Client: What surface of the target does the binder cover?

Consultant: A mostly helical face of a TetR family transcriptional regulator from Actinomycetes, where charged side chains mingle with aromatic rings, alanines and leucines. All structures and binding outcomes here are computed, not measured.

Client: The target sequence is: MNAAQTTPEPPRQDVSAKRADARRNRERVFAAALDVFAKYGLQGTVPQVAERAGVGKATVYRSYPTKEDLVEAVVRHRLADLDRTTAPVLAETAAAWAFDAYVPLLFDTLARDRLLSEVLAEARSTTHITPLLDLLADLMEQARAAGRVRPDATPLDLRVVLCGMCLQLVNLSERDPALWRRYAGLTIQALRP

The starting minibinder, 63 residues long, is: MTEEEEAAINRLHLRIRFIKYIKSLREAIEDVEKSGYSPDAKEFDIELLLEPLEEAIEALKRA

A model of the two together, with the target as the first chain:
Amino acid sequence: MNAAQTTPEPPRQDVSAKRADARRNRERVFAAALDVFAKYGLQGTVPQVAERAGVGKATVYRSYPTKEDLVEAVVRHRLADLDRTTAPVLAETAAAWAFDAYVPLLFDTLARDRLLSEVLAEARSTTHITPLLDLLADLMEQARAAGRVRPDATPLDLRVVLCGMCLQLVNLSERDPALWRRYAGLTIQALRP
Amino acid sequence: MTEEEEAAINRLHLRIRFIKYIKSLREAIEDVEKSGYSPDAKEFDIELLLEPLEEAIEALKRA
């Protein structure tokens, strides 16, 4: 038995090159996923992402073991972008009115974002949009405390009304921003005293 | 409510929003760490979350 011999370790330069290649491939995969899911929503596929990224499917799976993992990464990015773009509006808006200001901004975003709208529509019981739902519940509570939302409204009411509006608009394949804005208004009206 | 009282309430709510946002970004980072992603994918995704986290911390300091 040749137990005293070990497999040669690769040179440190080879390890660094492999790490840089993996990082570049992951960046390519993520950028491609952003484009594919923007165009196709949840119907986007790993083969489409691989083709867009210029890599094989195995390379995609090495970075993100499942399509759900890849979708989750993209959704987190989109939610961070939404928070970044809406934060100035919320900072300039009185607490009593923050719900009224935010819901239309959200629906404007959903009208333009197939992936996010489809994920929100399917998220009747999922957890990866929890930060968004928590924010909405907090804003609704601020409006409720100011008398602008019915006193008996609950976070469940908000979820059913808001996600239900989104679900039906997605199911009808409706992408007209003006209509999404109309239903943002109706969501707010449904929760008024 | 006076204008001074409303301004104080708005500032408090603004600070609370940033604190909760920072918490949600930290939770997202923890979720990435727990994921089945490759180590390199975890590093990339965490880097994407660090930028908004730093921006939120700076915004909180100004509020």

Is binding diminished in the binder's K20E, F44R variant?

Consultant: Yes, predicted binding is diminished. The substitutions reverse a charge on the binder's first helix and replace a ring with a cation on its second. Neither design docks convincingly, so contacts cannot explain it. The start remains the parent, meaning the best design so far.

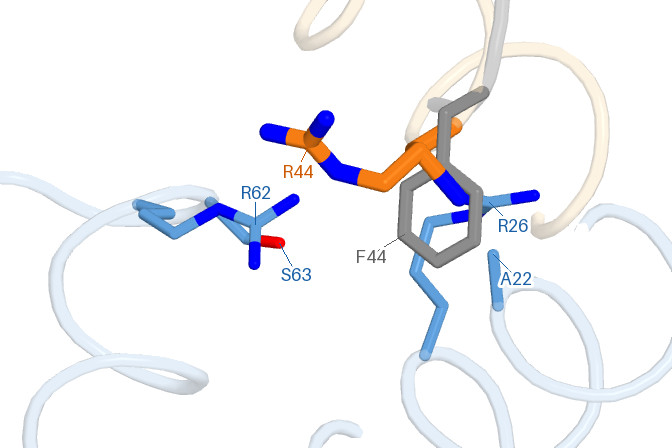
F44R near target R26, R62 and S63, with the parent overlaid on the new pose, the old side chain gray, the new orange and target residues blue. Only one of the repeated predictions is pictured each time, with dashes for its possible hydrogen bonds; the description keeps to bonds found in a majority of the models.

Client: Following R17E, how does the binder compare with the parent?

Consultant: It is predicted to bind worse, so R17 stays. This first-helix position may disfavor negative charge, though no reliable placement shows why.

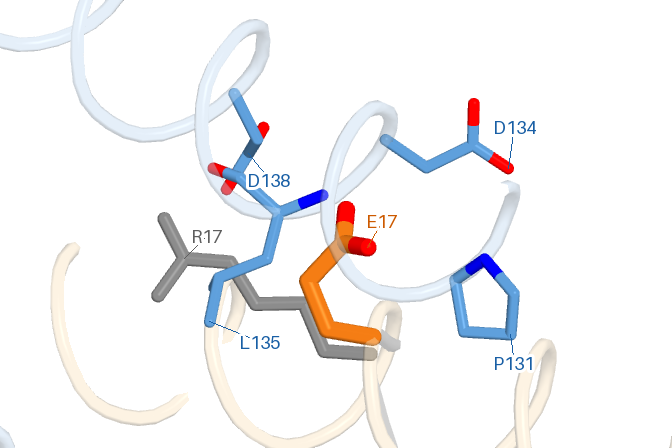
R17E near target P131, D134, L135 and D138, with the parent overlaid on the new pose.

Client: Do E6Y and D40T make it a weaker binder?

Consultant: No, predicted binding is essentially unchanged. Removing an acid from each helix leaves the docking unresolved, and neither substitution is kept.

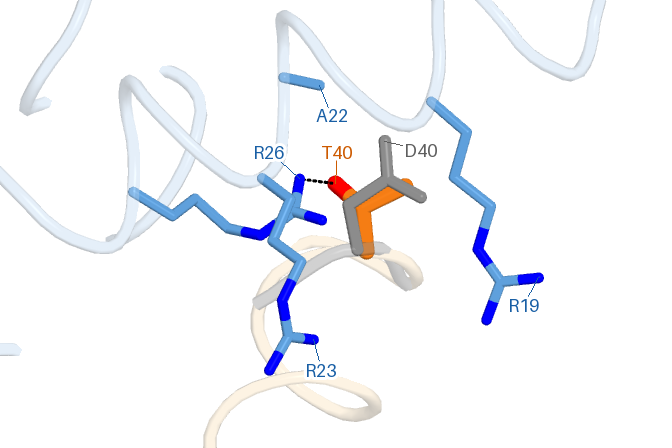
D40T beside target R19, A22, R23 and R26.

Client: Would V32Y count as affinity-maturing?

Consultant: No, it erodes predicted affinity and is dropped. Tyrosine adds considerable bulk to the first helix, but the placement is too uncertain to identify a clash.

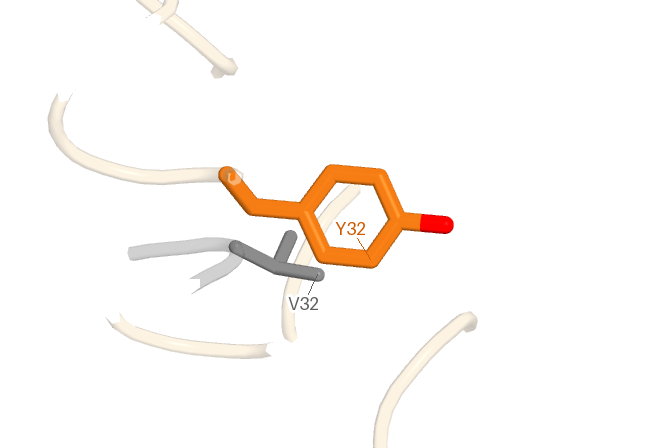
V32Y, with the parent overlaid on the new pose and no target residue close enough to draw.

Client: Do D31E and D40W make the association less stable?

Consultant: Yes, the modelled association becomes less stable, and the parent stands. One lengthens a first-helix acid; the other swaps a second-helix acid for a large ring. There are still no trustworthy contacts to interpret.

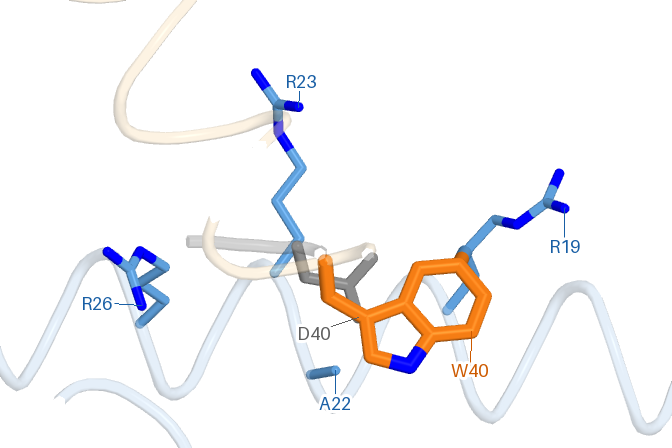
D40W beside target R19, A22, R23 and R26.

Client: How does the I9P variant bind compared with the parent?

Consultant: It is predicted to bind more tightly and becomes the parent. The binder now has a defined placement, yet P9 makes no consistent target contact. Proline disrupts helical hydrogen bonding, so it may act indirectly by reshaping the first helix.

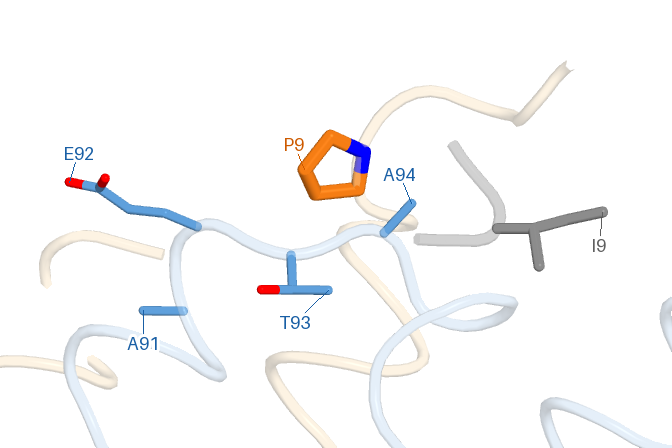
I9P near target A91, E92, T93 and A94, with the parent overlaid on the new pose.

Client: Is binding diminished with H13F and D45N?

Consultant: No, predicted binding is greatly enhanced, and both carry forward. On the first helix, H13 rests against target A95 and Q142; F13 also reaches L139, plausibly suiting that nonpolar patch. On the second, N45 keeps aspartate's hydrogen bond to target Y64 without the charge, though it stops packing against the ring. Binder R17 loses hydrogen bonds to target Q142 and the L90 backbone. Neither substitution can take sole credit.

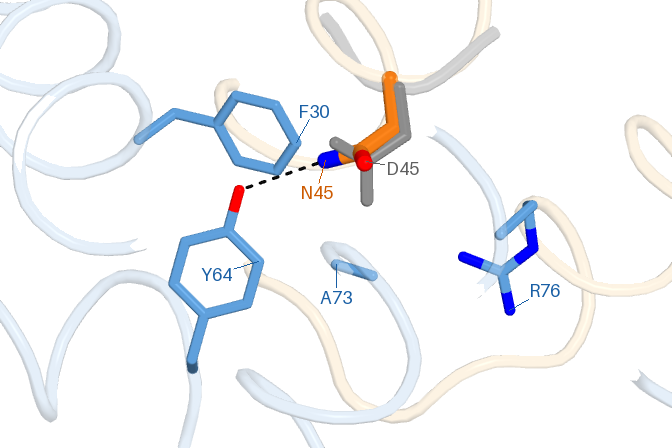
D45N among target F30, Y64, A73 and R76.

Client: Following F13M and D40E, how does binding compare?

Consultant: It is predicted to be far worse, so both are discarded. In the parent, F13 meets target A95, L139 and Q142, and D40 lies against target R26; the variant has no dependable placement. Flexible methionine may replace a ring poorly, but the longer acid could also be responsible.

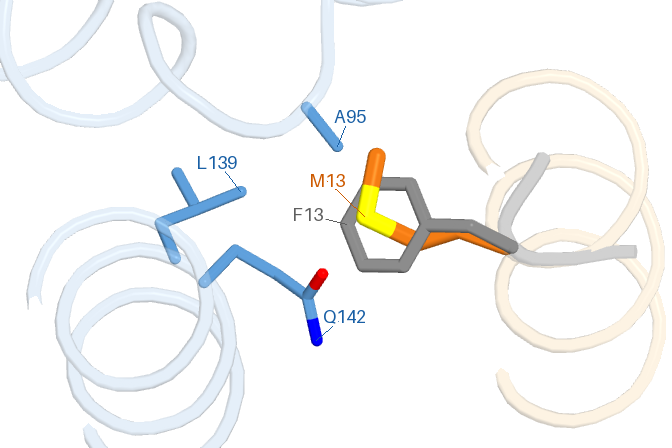
F13M near target A95, L139 and Q142, with the variant overlaid on the parent's pose.

Client: Do F13Y and N45Q make it a weaker binder?

Consultant: No, a stronger one by prediction, and the new parent. Y13 keeps target A95 and Q142 but leaves L139. Q45 retains the hydrogen bond to target Y64 and also touches F30, probably through its extra length. Binder Y37 gains a hydrogen bond to target E72, while binder R17 eases away from target L135.

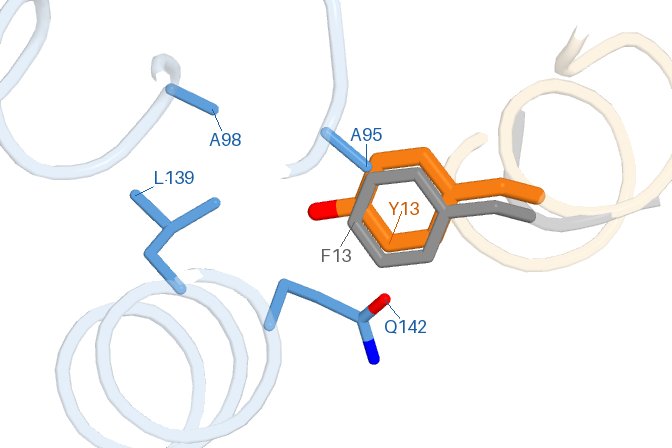
F13Y beside target A95, A98, L139 and Q142.

Client: Would V32I with L48I be affinity-maturing?

Consultant: No, the pair sharply erodes predicted affinity and is dropped. Position 32 still meets target R76, and 48 still meets target F30. However, binder A28 loses R76, and binder E51 loses its packing and salt bridge with target R84. Small changes in size and branching may disturb a close fit.

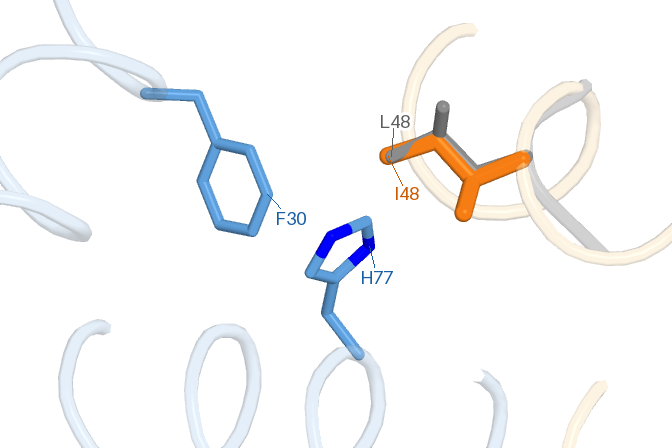
L48I beside target F30 and H77.

Client: Does A56F make the association less stable?

Consultant: No, computed stability is about the same, and the parent stays. On the second helix, alanine has no lasting contact, whereas phenylalanine reaches target A87. Other changes may cancel out: binder E47 gains a salt bridge to target R26, for example, while binder Y37 loses its hydrogen bond to target E72.

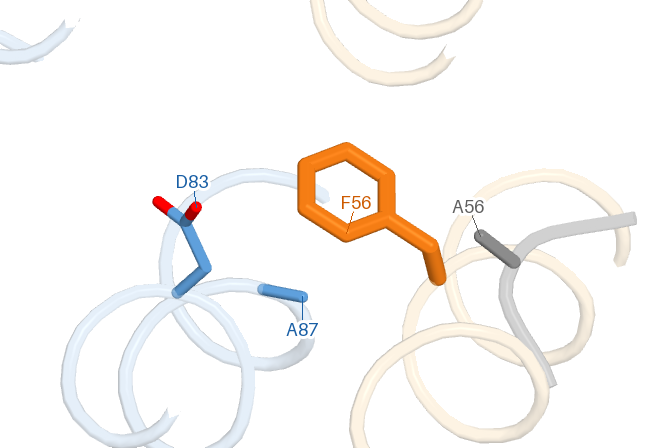
A56F beside target D83 and A87.

Client: How does the Y13R, G36P, E55V variant bind?

Consultant: More weakly than the parent, by prediction, so none is kept. R13 holds target Q142 but loses A95. In the loop, G36 grazes target P65, while P36 has no regular partner. V55 trades a salt bridge with target R84 for packing against A80, D83 and R84, and the binder shifts. That packing may not repay the lost ring and charge pair.

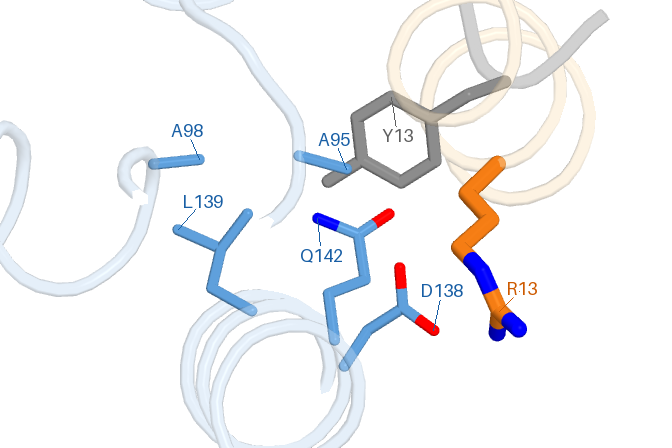
Y13R near target A95, D138, L139 and Q142.

Client: Is binding diminished with N10W and Y21E?

Consultant: Yes, predicted binding falls steeply, and the parent stands. Its N10 only brushes target A94 and A95, while its Y21 lies against target D83. The variant has no settled placement. Glutamate might repel D83, or tryptophan might crowd the alanines.

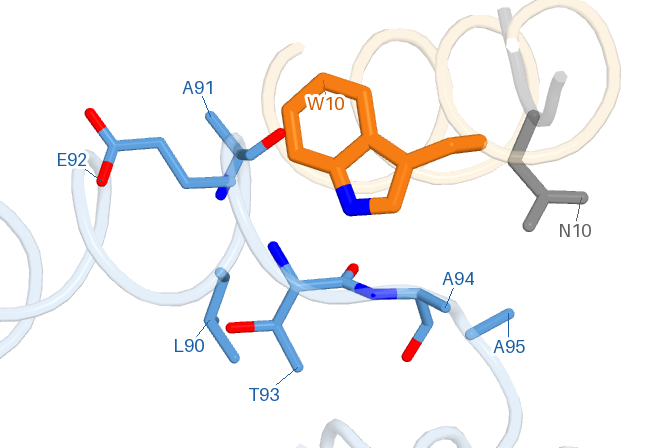
N10W near target L90, A91, A94 and A95, with the variant overlaid on the parent's pose.

Client: Following R17D and F44M, how does the binder compare?

Consultant: It is expected to bind far worse, so both are dropped. R17 skims target L135, and D17 skims L90; M44 keeps phenylalanine's partners, target R26, E27 and F30. Elsewhere, binder Y21 gains a hydrogen bond to the target's A80 backbone, but contacts with target A95, E72 and R84 are lost. Given R17E, an acid at 17 is suspect, though losing the ring at 44 may matter too.

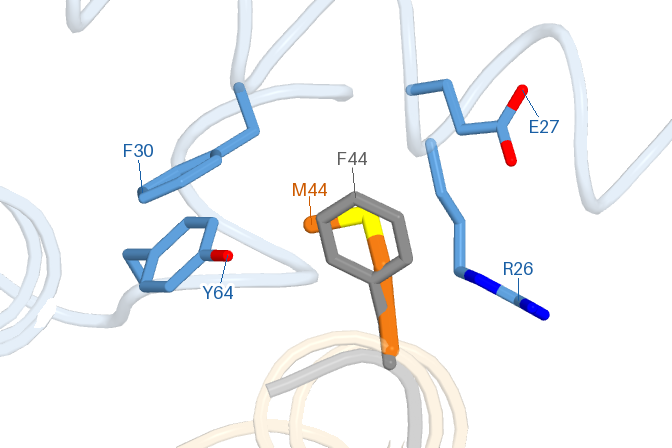
F44M beside target R26, E27, F30 and Y64.

Client: Do E6A and E51L make it a weaker binder?

Consultant: Yes, far weaker in the prediction, and neither stays. Unlike the unengaged E6, A6 forms backbone hydrogen bonds with target A95 and A96. But L51 gives up glutamate's packing and salt bridge with target R84, the binder shifts, and its Y13 and Y21 leave their former partners. That salt bridge may help hold the binder in register.

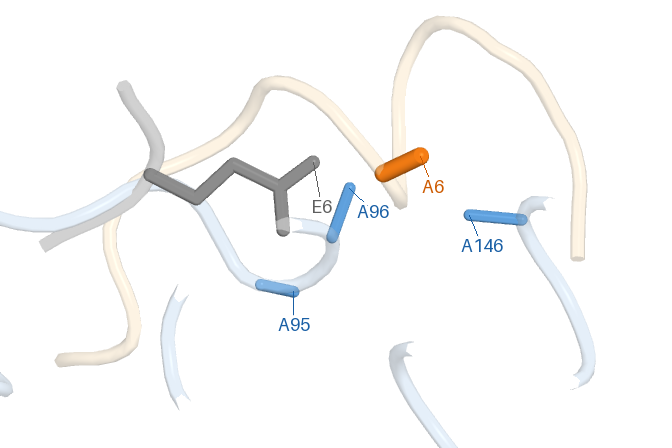
E6A near target A95, A96 and A146, with the parent overlaid on the new pose.

Client: Would F18Y, A28S and A56F together be affinity-maturing?

Consultant: Yes, they mature predicted affinity, and all are kept. On the first helix, Y18 lightly touches target A87 and A91 where F18 has no stable contact, and S28 meets target R76 as alanine does. F56, unlike A56, lies across target D83, R84 and A87. Binder Y21 also gains A87, while binder Y37 loses its bond to target E72. Since A56F alone changes little, the gain probably needs at least one companion substitution.

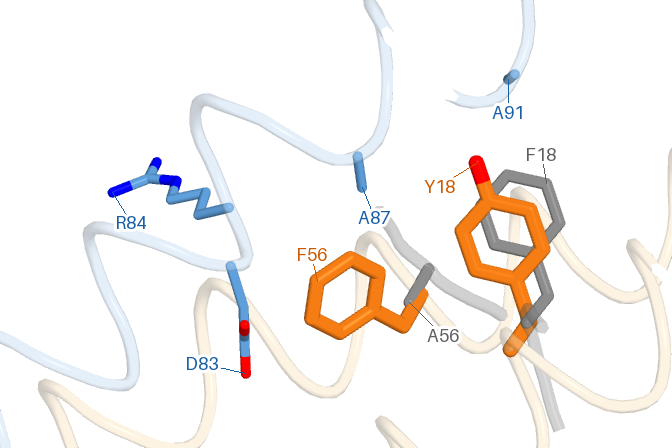
A56F and F18Y beside target D83, R84, A87 and A91.

Client: Which design is best overall?

Consultant: That one, predicted to bind far better than the start. It carries I9P, H13Y, F18Y, A28S, D45Q and A56F: MTEEEEAAPNRLYLRIRYIKYIKSLRESIEDVEKSGYSPDAKEFQIELLLEPLEEFIEALKRA

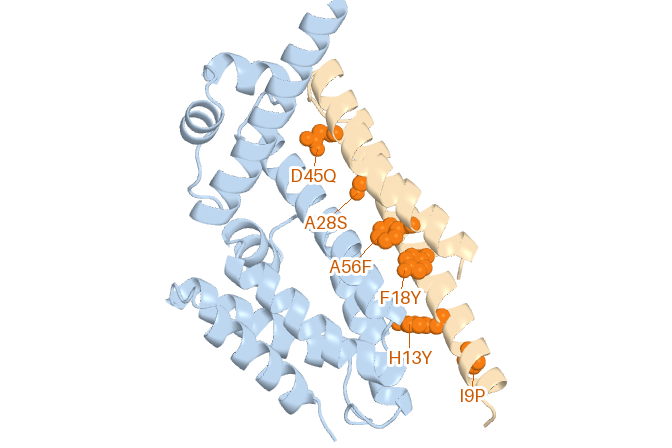
The whole final complex, with the target pale blue, the binder pale orange and side chains that differ from the start as orange spheres.

Client: What does this target want from a binder?

Consultant: On the first helix, the predictions favor proline at 9, phenylalanine or tyrosine at 13 against target A95 and Q142, tyrosine at 21 over D83 and A87, and compact valine at 32 against R76. Binder K20 pairs with target D138, and the loop's Y37 hydrogen-bonds to target R76 and the D69 and A73 backbones.

On the second helix, they favor F44 and L48 around target F30, a neutral amide at 45 for target Y64, and glutamates at 51 and 55 for target R84, with F56 alongside.

They disfavor an acid at 17 and tyrosine at 32. Removing the rings at 13, 21 or 44, removing either glutamate facing R84, or putting isoleucine at 32 and 48 also looks costly, though those warnings come only from combined substitutions.